Side-chain swaps in an antibody Fv against a Bacillaceae Coat F domain-containing protein

The starting design was an antibody Fv set against a largely helical site on a Coat F domain-containing protein from Bacillaceae. All structures and binding effects were computed rather than measured, and may be mistaken.

Target: MSDETKESLLIETVKTQHAILELLNSSLLETIKHQKSLPKDEQNQDLVHFSEQMRTVVARKPKLKNNYQKLNDQYGLSFND

Starting design: VH: EVQLQQSGAELVKPGASVKLSCTASGFTFTNDQFHWVKQRPEQGLEWIGRIWLDDGVTKYDPKFQGKATITADTSSNSAYLQLSSLTSEDTAVYYCSRPKEDSSLAYWGQGTLVTVSA VL: DIQMTQSPSSLSASLGGKVTITCKASQDVYLWLAWYQHKPGKGPRLLIHYADKLAPGIPSRFSGSGSGRDYSFSISNLEPEDIATYYCLQDYLSATFGGGTKLEIK

Backbone model:
Amino acid sequence: MSDETKESLLIETVKTQHAILELLNSSLLETIKHQKSLPKDEQNQDLVHFSEQMRTVVARKPKLKNNYQKLNDQYGLSFND
Amino acid sequence: EVQLQQSGAELVKPGASVKLSCTASGFTFTNDQFHWVKQRPEQGLEWIGRIWLDDGVTKYDPKFQGKATITADTSSNSAYLQLSSLTSEDTAVYYCSRPKEDSSLAYWGQGTLVTVSA
Amino acid sequence: DIQMTQSPSSLSASLGGKVTITCKASQDVYLWLAWYQHKPGKGPRLLIHYADKLAPGIPSRFSGSGSGRDYSFSISNLEPEDIATYYCLQDYLSATFGGGTKLEIK
């Protein structure tokens, strides 16, 4: 497998994984928004807490953020598409 | 202690070009980005772009495409901002900045005033 | 590219008071939202990063909050040295400053 073919495969894999993570993050955000729209005594605080923690994990490591920035700068990747 | 030292003030004529420098010294990090930021009182702070010191990859705000060119010299831990085809709109203070590993832009140079005057 | 809408553009408040400034992003910035203080003749000063974390050496009377697209910044117990212009910055993939808020204290 050529270096160019390996690079293309890795980029497409990263794009696909990022799209999956973005969908998960959006679902977690909608879960938080829905819970916070309820009266306080009807809110599931454990679900809100879990959802907030999972969003923190998805895109919070400085190294992961820097890696996404570098890939975006170098390849012009759109993580929203 | 991390320090960002910028080159001195510039007085230049419209239509000319200018090249500003920023040199980092002190505490080492794994993050090797340099950023440039334009400051005008009525326009506030505007992000120009960044460069990765290790391989020279850049990203620009669309407003500065064609106006700004960012380069770097890894051996001297330095970044440069070149502004072309200067107009009065380019009169501003220009800052270089670097992120801290676990934060946003944390380290800032002292700023370089560029004055474009006929 | 991401747009940052910062409000208000200016405000005036009394010493010892509290002010709140908001920024709205055109899309999710995943808590990568920072707040800066800028005074004439000096470089910007990082106050808050990651939406709600104080930068080293910043007093706890500065605070941040928010998630998704909507972020807020507050200064309590206003002091004379807080006269400055304040900016939000999103810096997830690209970077975009908000338009700034000029704070005056009487």
């Amino acid at each position: 497998m050529s270096d160019e073919t390996k690079e293309s495969l890795l980029i497409e894999t990263v794009k696909t994984q990022h799209a999956i993570l973005e969908l998960l993050n959006s679902s977690l955000l909608e879960t938080i928004k829905h819970q916070k729209s309820l009266p306080k005594d009807e809110q599931n605080q454990d679900l809100v807490h879990f959802s907030e923690q999972m969003r923190t994990v998805v895109a919070r490591k400085p190294k992961l953020k820097n890696n996404y920035q570098k890939l975006n700068d170098q390849y012009g990747l759109s993580f929203n598409d | 202690e991390v320090q960002l030292q910028q080159s001195g003030a510039e007085l230049v004529k419209p239509g000319a070009s200018v090249k500003l420098s920023c040199t980092a010294s002190g505490f080492t990090f794994t993050n090797d980005q340099f950023h440039w930021v334009k400051q005008r009182p009525e326009q506030g702070l505007e992000w120009i772009g960044r460069i990765w010191l290790d391989d020279g990859v850049t990203k620009y705000d669309p407003k500065f495409q064609g106006k700004a060119t960012i380069t770097a010299d890894t051996s001297s831990n330095s970044a440069y901002l070149q502004l072309s085809s200067l107009t009065s709109e380019d009169t501003a203070v220009y800052y270089c900045s670097r992120p801290k590993e676990d934060s946003s832009l944390a380290y800032w140079g002292q700023g370089t005033l560029v004055t474009v005057s006929a | 590219d991401i747009q940052m809408t910062q409000s208000p553009s200016s405000l005036s408040a009394s010493l010892g008071g509290k002010v709140t400034i908001t920024c709205k992003a055109s899309q999710d910035v995943y808590l990568w939202l920072a707040w800066y203080q800028h005074k004439p003749g000096k470089g910007p000063r990082l106050l808050i990063h990651y939406a709600d974390k104080l930068a080293p050496g910043i007093p706890s009377r500065f605070s941040g909050s928010g998630s998704g697209r909507d972020y807020s910044f507050s200064i309590s117990n206003l002091e004379p040295e807080d006269i400055a212009t304040y900016y939000c910055l999103q810096d997830y993939l690209s970077a975009t400053f908000g338009g700034g808020t000029k704070l005056e204290i009487k």

Residues were numbered sequentially along each chain, not by an antibody scheme. Heavy CDR-H2 lay along the target helix bearing Asn66, Gln69, Lys70 and Asp73, while the light chain reached target Arg60, Lys65, Tyr68, Phe79 and Asn80. Each mutant was compared with its parent, the best design up to that point.

Light Asp91Thr with Tyr92Phe, both in CDR-L3, gave a worse predicted binder. In the parent, both backbones hydrogen-bonded to target Gln69, and light Asp91 formed a salt bridge with target Lys65. Threonine cannot supply that charge, but the mutant could not be placed reliably, so its contacts were unknown.

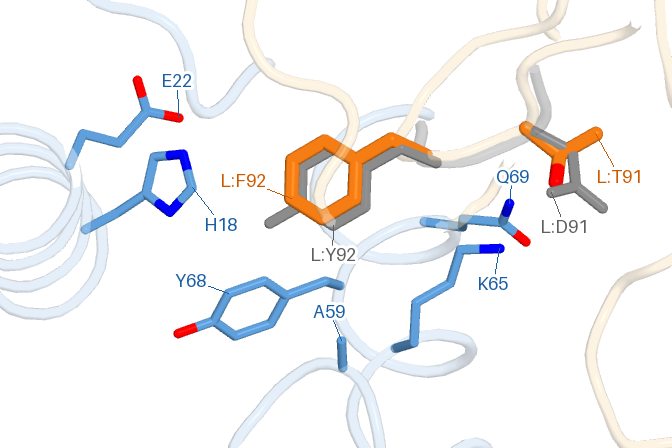
Light Asp91Thr and Tyr92Phe with target Lys65, Tyr68 and Gln69, showing old side chains in gray, new ones in orange and target residues in blue. Here and below, any dashes link polar atoms that lie close in one sampled model; the description keeps to bonds found in a majority of the models.

Should the binder carry heavy Ser103Asp (CDR-H3) and light Leu31Phe (CDR-L1), its affinity was predicted to rise. Neither original residue had touched the target consistently. The aspartate paired with target Arg60, and the phenyl ring lay against target Asn25 and Leu29. Either addition could have outweighed the lost contact between light Leu93 and target Phe79. This mutant became the parent.

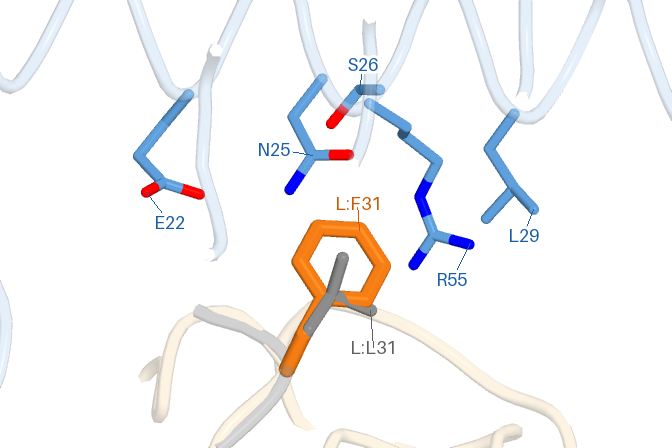
Light Leu31Phe with target Asn25 and Leu29, the old binder overlaid on the new pose.

When light Ala51Leu was put into CDR-L2, predicted affinity fell. Alanine had made no stable contact, and leucine only grazed target Arg55. Light Phe31 lost target Leu29 and light Tyr50 lost its hydrogen bond to target Asn25, suggesting that the added bulk disturbed its neighbours.

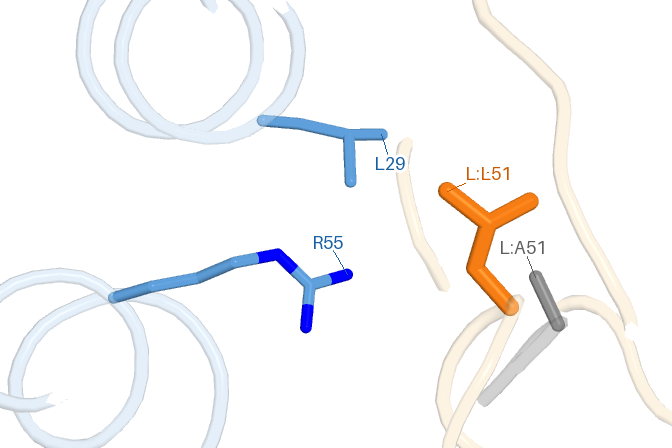
Light Ala51Leu with target Leu29 and Arg55.

The computed reading of light Tyr30Phe with Trp32Arg, in CDR-L1, was a probable loss of affinity. Phenylalanine kept the tyrosine's contacts with target His18, Glu22 and Asn80. Arginine, however, gave up the tryptophan's contact with target Arg60 and put positive charge beside target Lys65, making it the likelier cause.

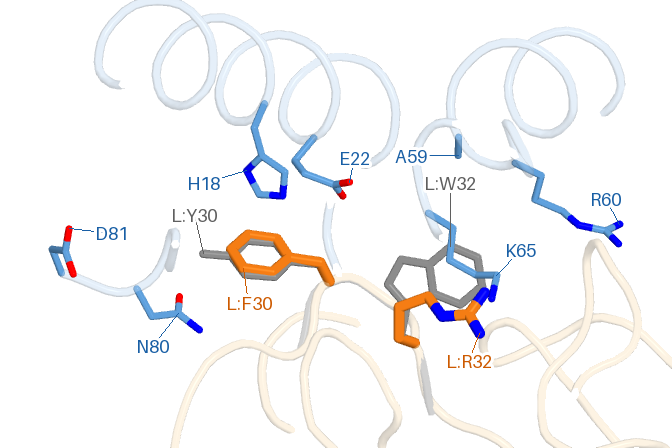
Light Tyr30Phe and Trp32Arg with target His18, Glu22, Arg60, Lys65 and Asn80.

With heavy Arg50Pro and Asp55Tyr in CDR-H2, the modelled binder appeared to bind far less tightly. The parent's arginine had formed a salt bridge with target Asp73, and its aspartate another with target Lys70. Both charges were removed, and proline may also have strained the backbone. No dependable pose emerged.

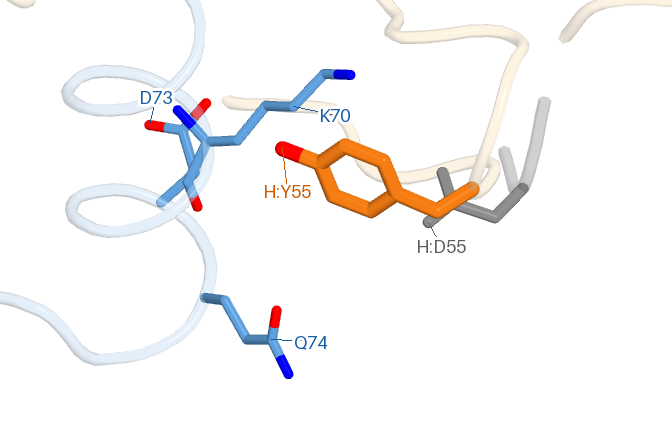
Heavy Asp55Tyr with target Lys70, Asp73 and Gln74.

Predicted binding after heavy Arg50Asn with Asp55Lys was greatly reduced. The short, neutral asparagine scarcely reached target Asp73. The lysine, now matching target Lys70 in charge, instead met target Gln74 and hydrogen-bonded to target Tyr75. Heavy Lys59 gained a salt bridge to target Asp73, which apparently did not make up for the original pairings.

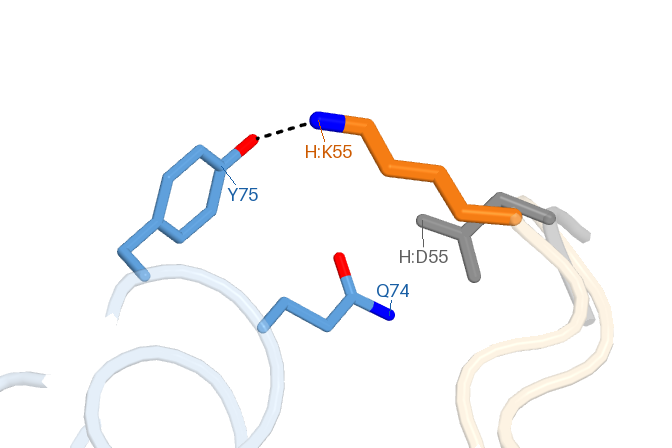
Heavy Asp55Lys with target Gln74 and Tyr75, the old binder overlaid on the new pose.

Heavy Arg50Lys with Asp55Asn made a worse binder in the prediction. Lysine kept the salt bridge to target Asp73 but not the contact with target Gln69, while asparagine traded the bridge to target Lys70 for a hydrogen bond to target Gln74. The loss was smaller than for the other swaps at these positions, plausibly because the positive charge at heavy position 50 survived.

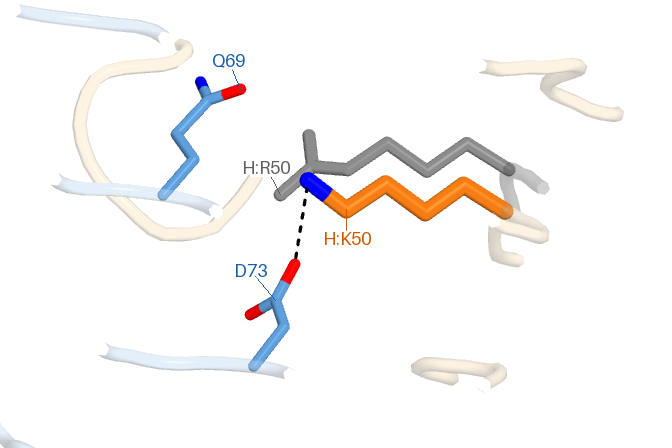
Heavy Arg50Lys with target Gln69 and Asp73.

Should the binder carry light Tyr92Arg, its affinity was expected to fall. In this parent, the tyrosine hydrogen-bonded to target His18, rested against target Asn80 and bonded to target Gln69 through its backbone. Arginine only brushed target Gln69, suggesting that a flexible, charged chain could not replace the phenol ring.

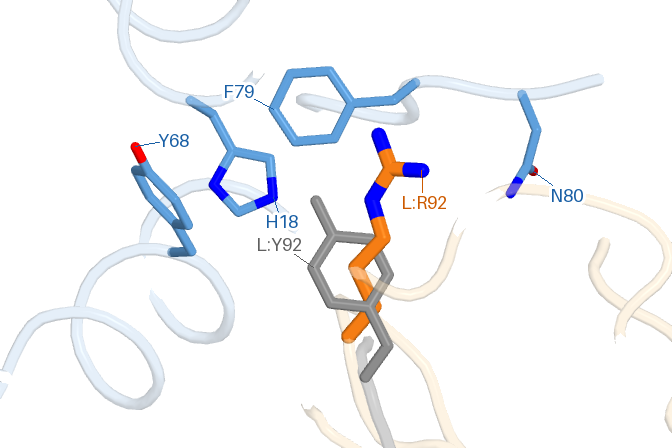
Light Tyr92Arg with target His18, Tyr68, Phe79 and Asn80.

When light Phe31Leu and Leu93Gly were introduced, computed affinity dropped. Back at light position 31, leucine met target Thr56 instead of Asn25 and Leu29. Glycine, in CDR-L3, left no side chain to cover target Tyr68 and made only glancing contact with target Gln69 and Asn72. Either loss of nonpolar surface could have been responsible.

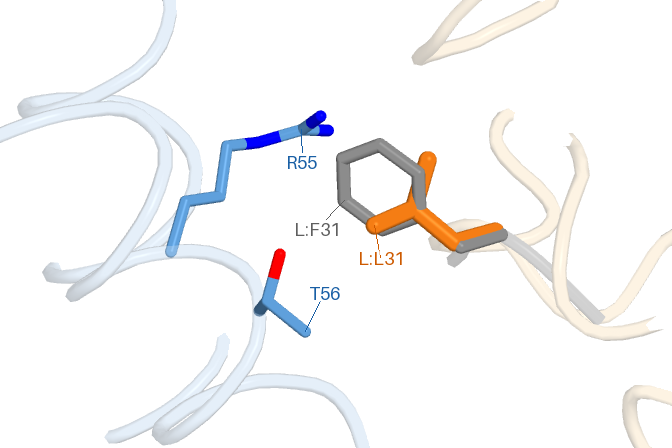
Light Phe31Leu with target Arg55 and Thr56, the old binder overlaid on the new pose.

For heavy Trp52Thr (CDR-H2) with light Tyr50Met (CDR-L2), the prediction was a probable loss of affinity. The tryptophan had spanned target Asn66, Gln69 and Lys70 and hydrogen-bonded to target Asp73, whereas the small threonine hardly reached target Lys70. Methionine stayed against target Arg60 but lacked the tyrosine's hydrogen bond to target Asn25. Each ring had combined breadth with a polar group.

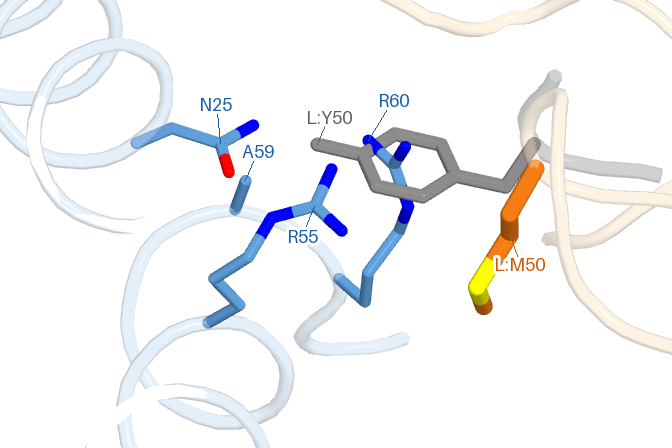
Light Tyr50Met with target Asn25, Ala59 and Arg60.

With heavy Val57Phe (CDR-H2) and light Leu93Met, the binder appeared to bind less tightly in the model. Valine had nestled among target Lys70, Asp73 and Gln74, but phenylalanine touched only the last. Methionine kept target Tyr68 and Asn72 and added Phe79, so a poor fit of the larger ring seemed the likelier explanation.

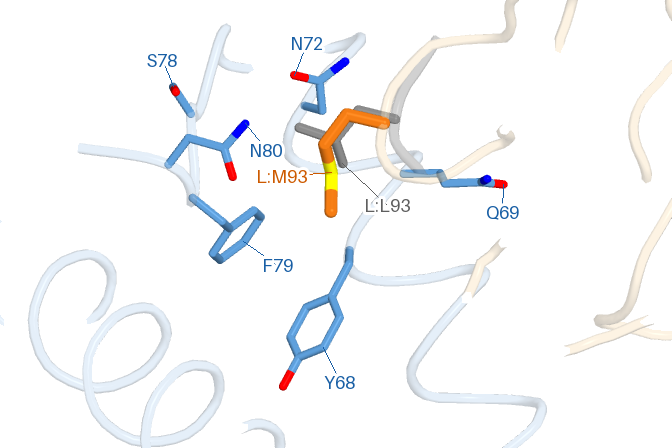
Light Leu93Met with target Tyr68, Asn72 and Phe79.

Predicted binding after heavy Val57Thr with Asp103Ser was tentatively reduced. Threonine, valine's polar counterpart in shape, kept target Asp73 and Gln74 but lost Lys70. The return to serine exchanged the salt bridge with target Arg60 for a backbone hydrogen bond to target Lys65. The effects could not be separated.

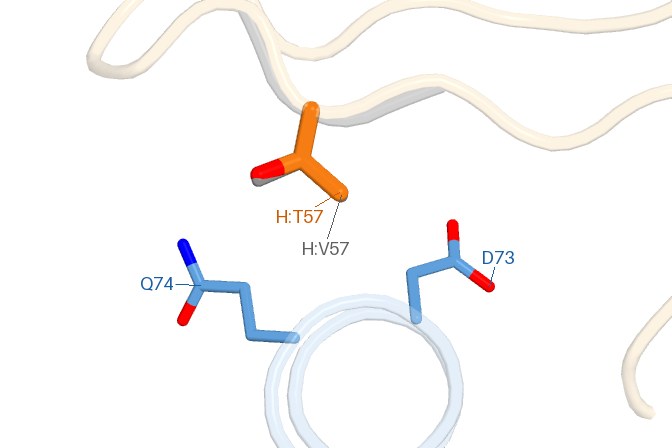
Heavy Val57Thr with target Asp73 and Gln74, the old binder overlaid on the new pose.

Heavy Asp102Thr (CDR-H3) with light Asp52Asn (CDR-L2) yielded a weaker predicted binder. Threonine preserved the contacts with target Pro62 and Asn66. Asparagine lost the salt bridge to target Arg55 and found no lasting partner, which pointed to the missing light-chain charge as the probable cost.

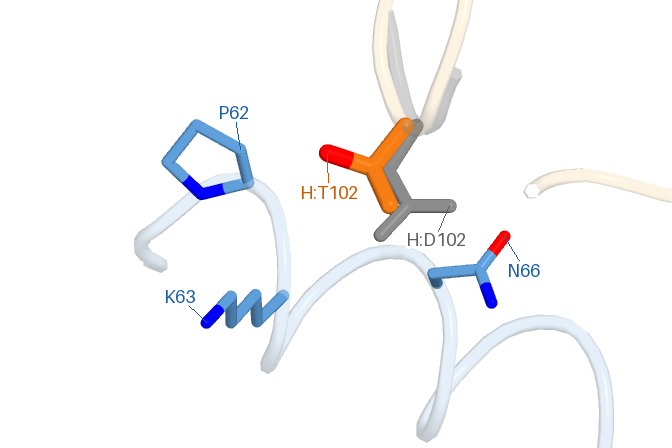
Heavy Asp102Thr with target Pro62 and Asn66, the old binder overlaid on the new pose.

Should the binder carry light Asp52Glu and Lys53Ile in CDR-L2, its affinity was predicted to rise. Glutamate maintained the salt bridge to target Arg55. The lysine had sat close to that same arginine, and isoleucine removed the like charge while still touching target Arg60. Relief of repulsion was a plausible reason, although neither swap was tried alone. Both were carried into the new parent.

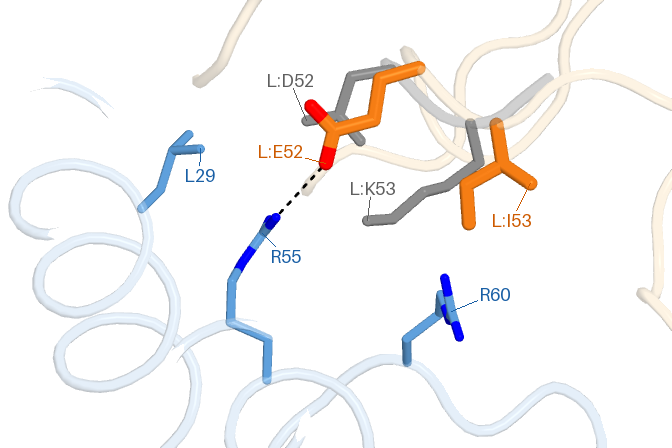
Light Asp52Glu and Lys53Ile with target Leu29, Arg55 and Arg60.

When light Val29Gly (CDR-L1) and Leu93Ile were put in, predicted affinity fell sharply. Isoleucine kept target Tyr68 and Asn72 but lost Phe79, which leucine touched in this parent. Neither valine nor glycine engaged the target, yet the pose shifted and heavy Asp55 lost its bridge to target Lys70. The valine may have been supporting its loop from within.

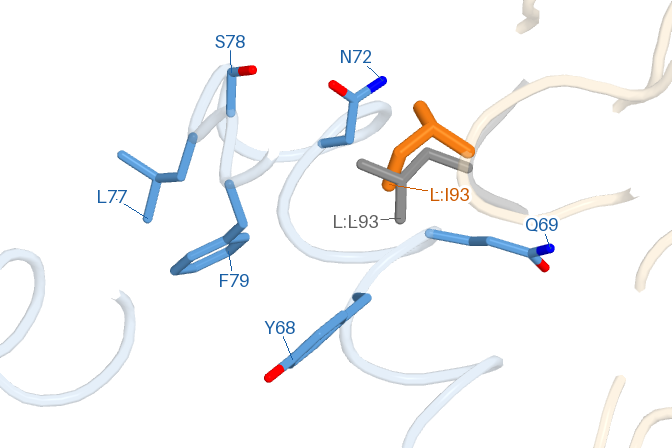
Light Leu93Ile with target Tyr68, Asn72 and Phe79.

The computed reading of heavy Asp102Ser was a probable gain in affinity. In this parent, the aspartate only skimmed target Pro62. Serine settled against target Pro62 and Asn66 and hydrogen-bonded to the latter, while light Tyr50 gained a bond to the backbone of target Arg60. A small hydroxyl side chain seemed to suit this uncharged spot, and the mutant became the parent.

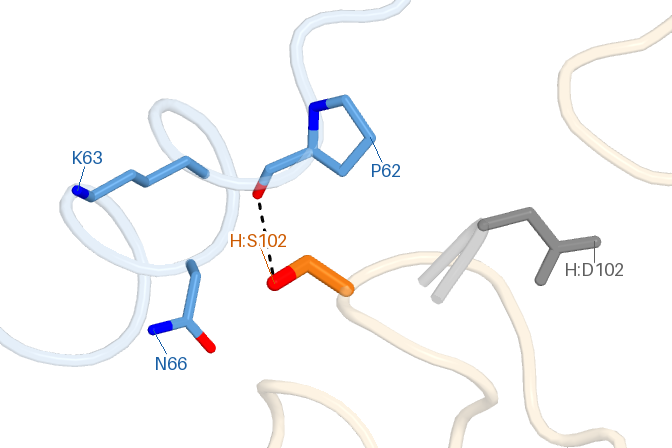
Heavy Asp102Ser with target Pro62 and Asn66, the old binder overlaid on the new pose.

With light Tyr30His and Asp91Glu, the modelled binder appeared to bind far less tightly. Histidine gained a hydrogen bond to target Glu22 but lost the tyrosine's contact with target His18. Glutamate kept the backbone bonds to target Lys65 and Gln69 but not the salt bridge to Lys65, suggesting that reach mattered there as well as charge.

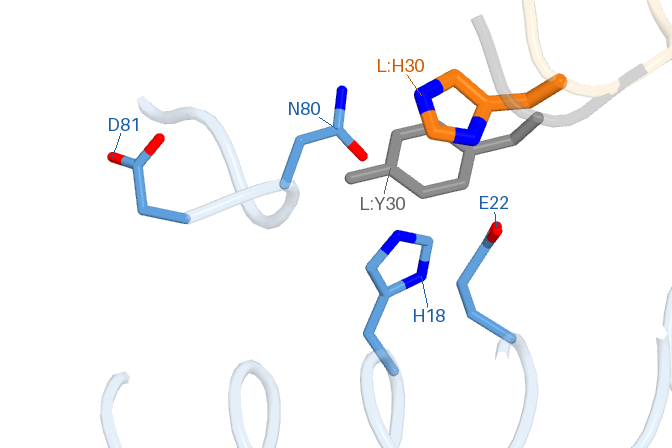
Light Tyr30His with target His18, Glu22 and Asn80.

The best design overall carried heavy Asp102Ser and Ser103Asp with light Leu31Phe, Asp52Glu and Lys53Ile. It was predicted to bind far better than the start, with a confidently modelled interface.

Final design: VH: EVQLQQSGAELVKPGASVKLSCTASGFTFTNDQFHWVKQRPEQGLEWIGRIWLDDGVTKYDPKFQGKATITADTSSNSAYLQLSSLTSEDTAVYYCSRPKESDSLAYWGQGTLVTVSA VL: DIQMTQSPSSLSASLGGKVTITCKASQDVYFWLAWYQHKPGKGPRLLIHYAEILAPGIPSRFSGSGSGRDYSFSISNLEPEDIATYYCLQDYLSATFGGGTKLEIK

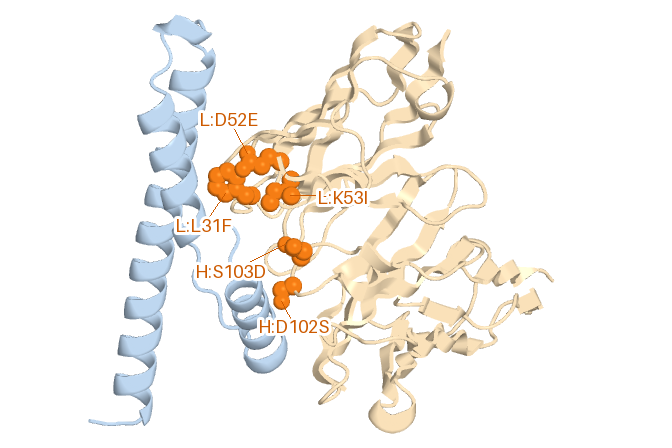
The final complex, with the target in pale blue, the binder in pale orange and side chains that differ from the start as orange spheres.

The predictions favored matching the target's charges: acids at light 52 for target Arg55, heavy 103 for target Arg60, light 91 (aspartate in particular) for target Lys65, and heavy 54 and 55 for target Lys70, with heavy Arg50 opposite target Asp73. They favored aromatic rings at heavy 52 and light 30, 31, 32, 50 and 92, valine at heavy 57, leucine at light 93, serine at heavy 102 and a neutral residue at light 53. They disfavored positive charge near target Arg55, Lys65 or Lys70, extra bulk at light 51 or heavy 57, and glycine at light 29 or 93. Only the preferences at heavy 102 and light 51 and 92 came from single swaps; the rest were inferred from paired swaps or modelled contacts.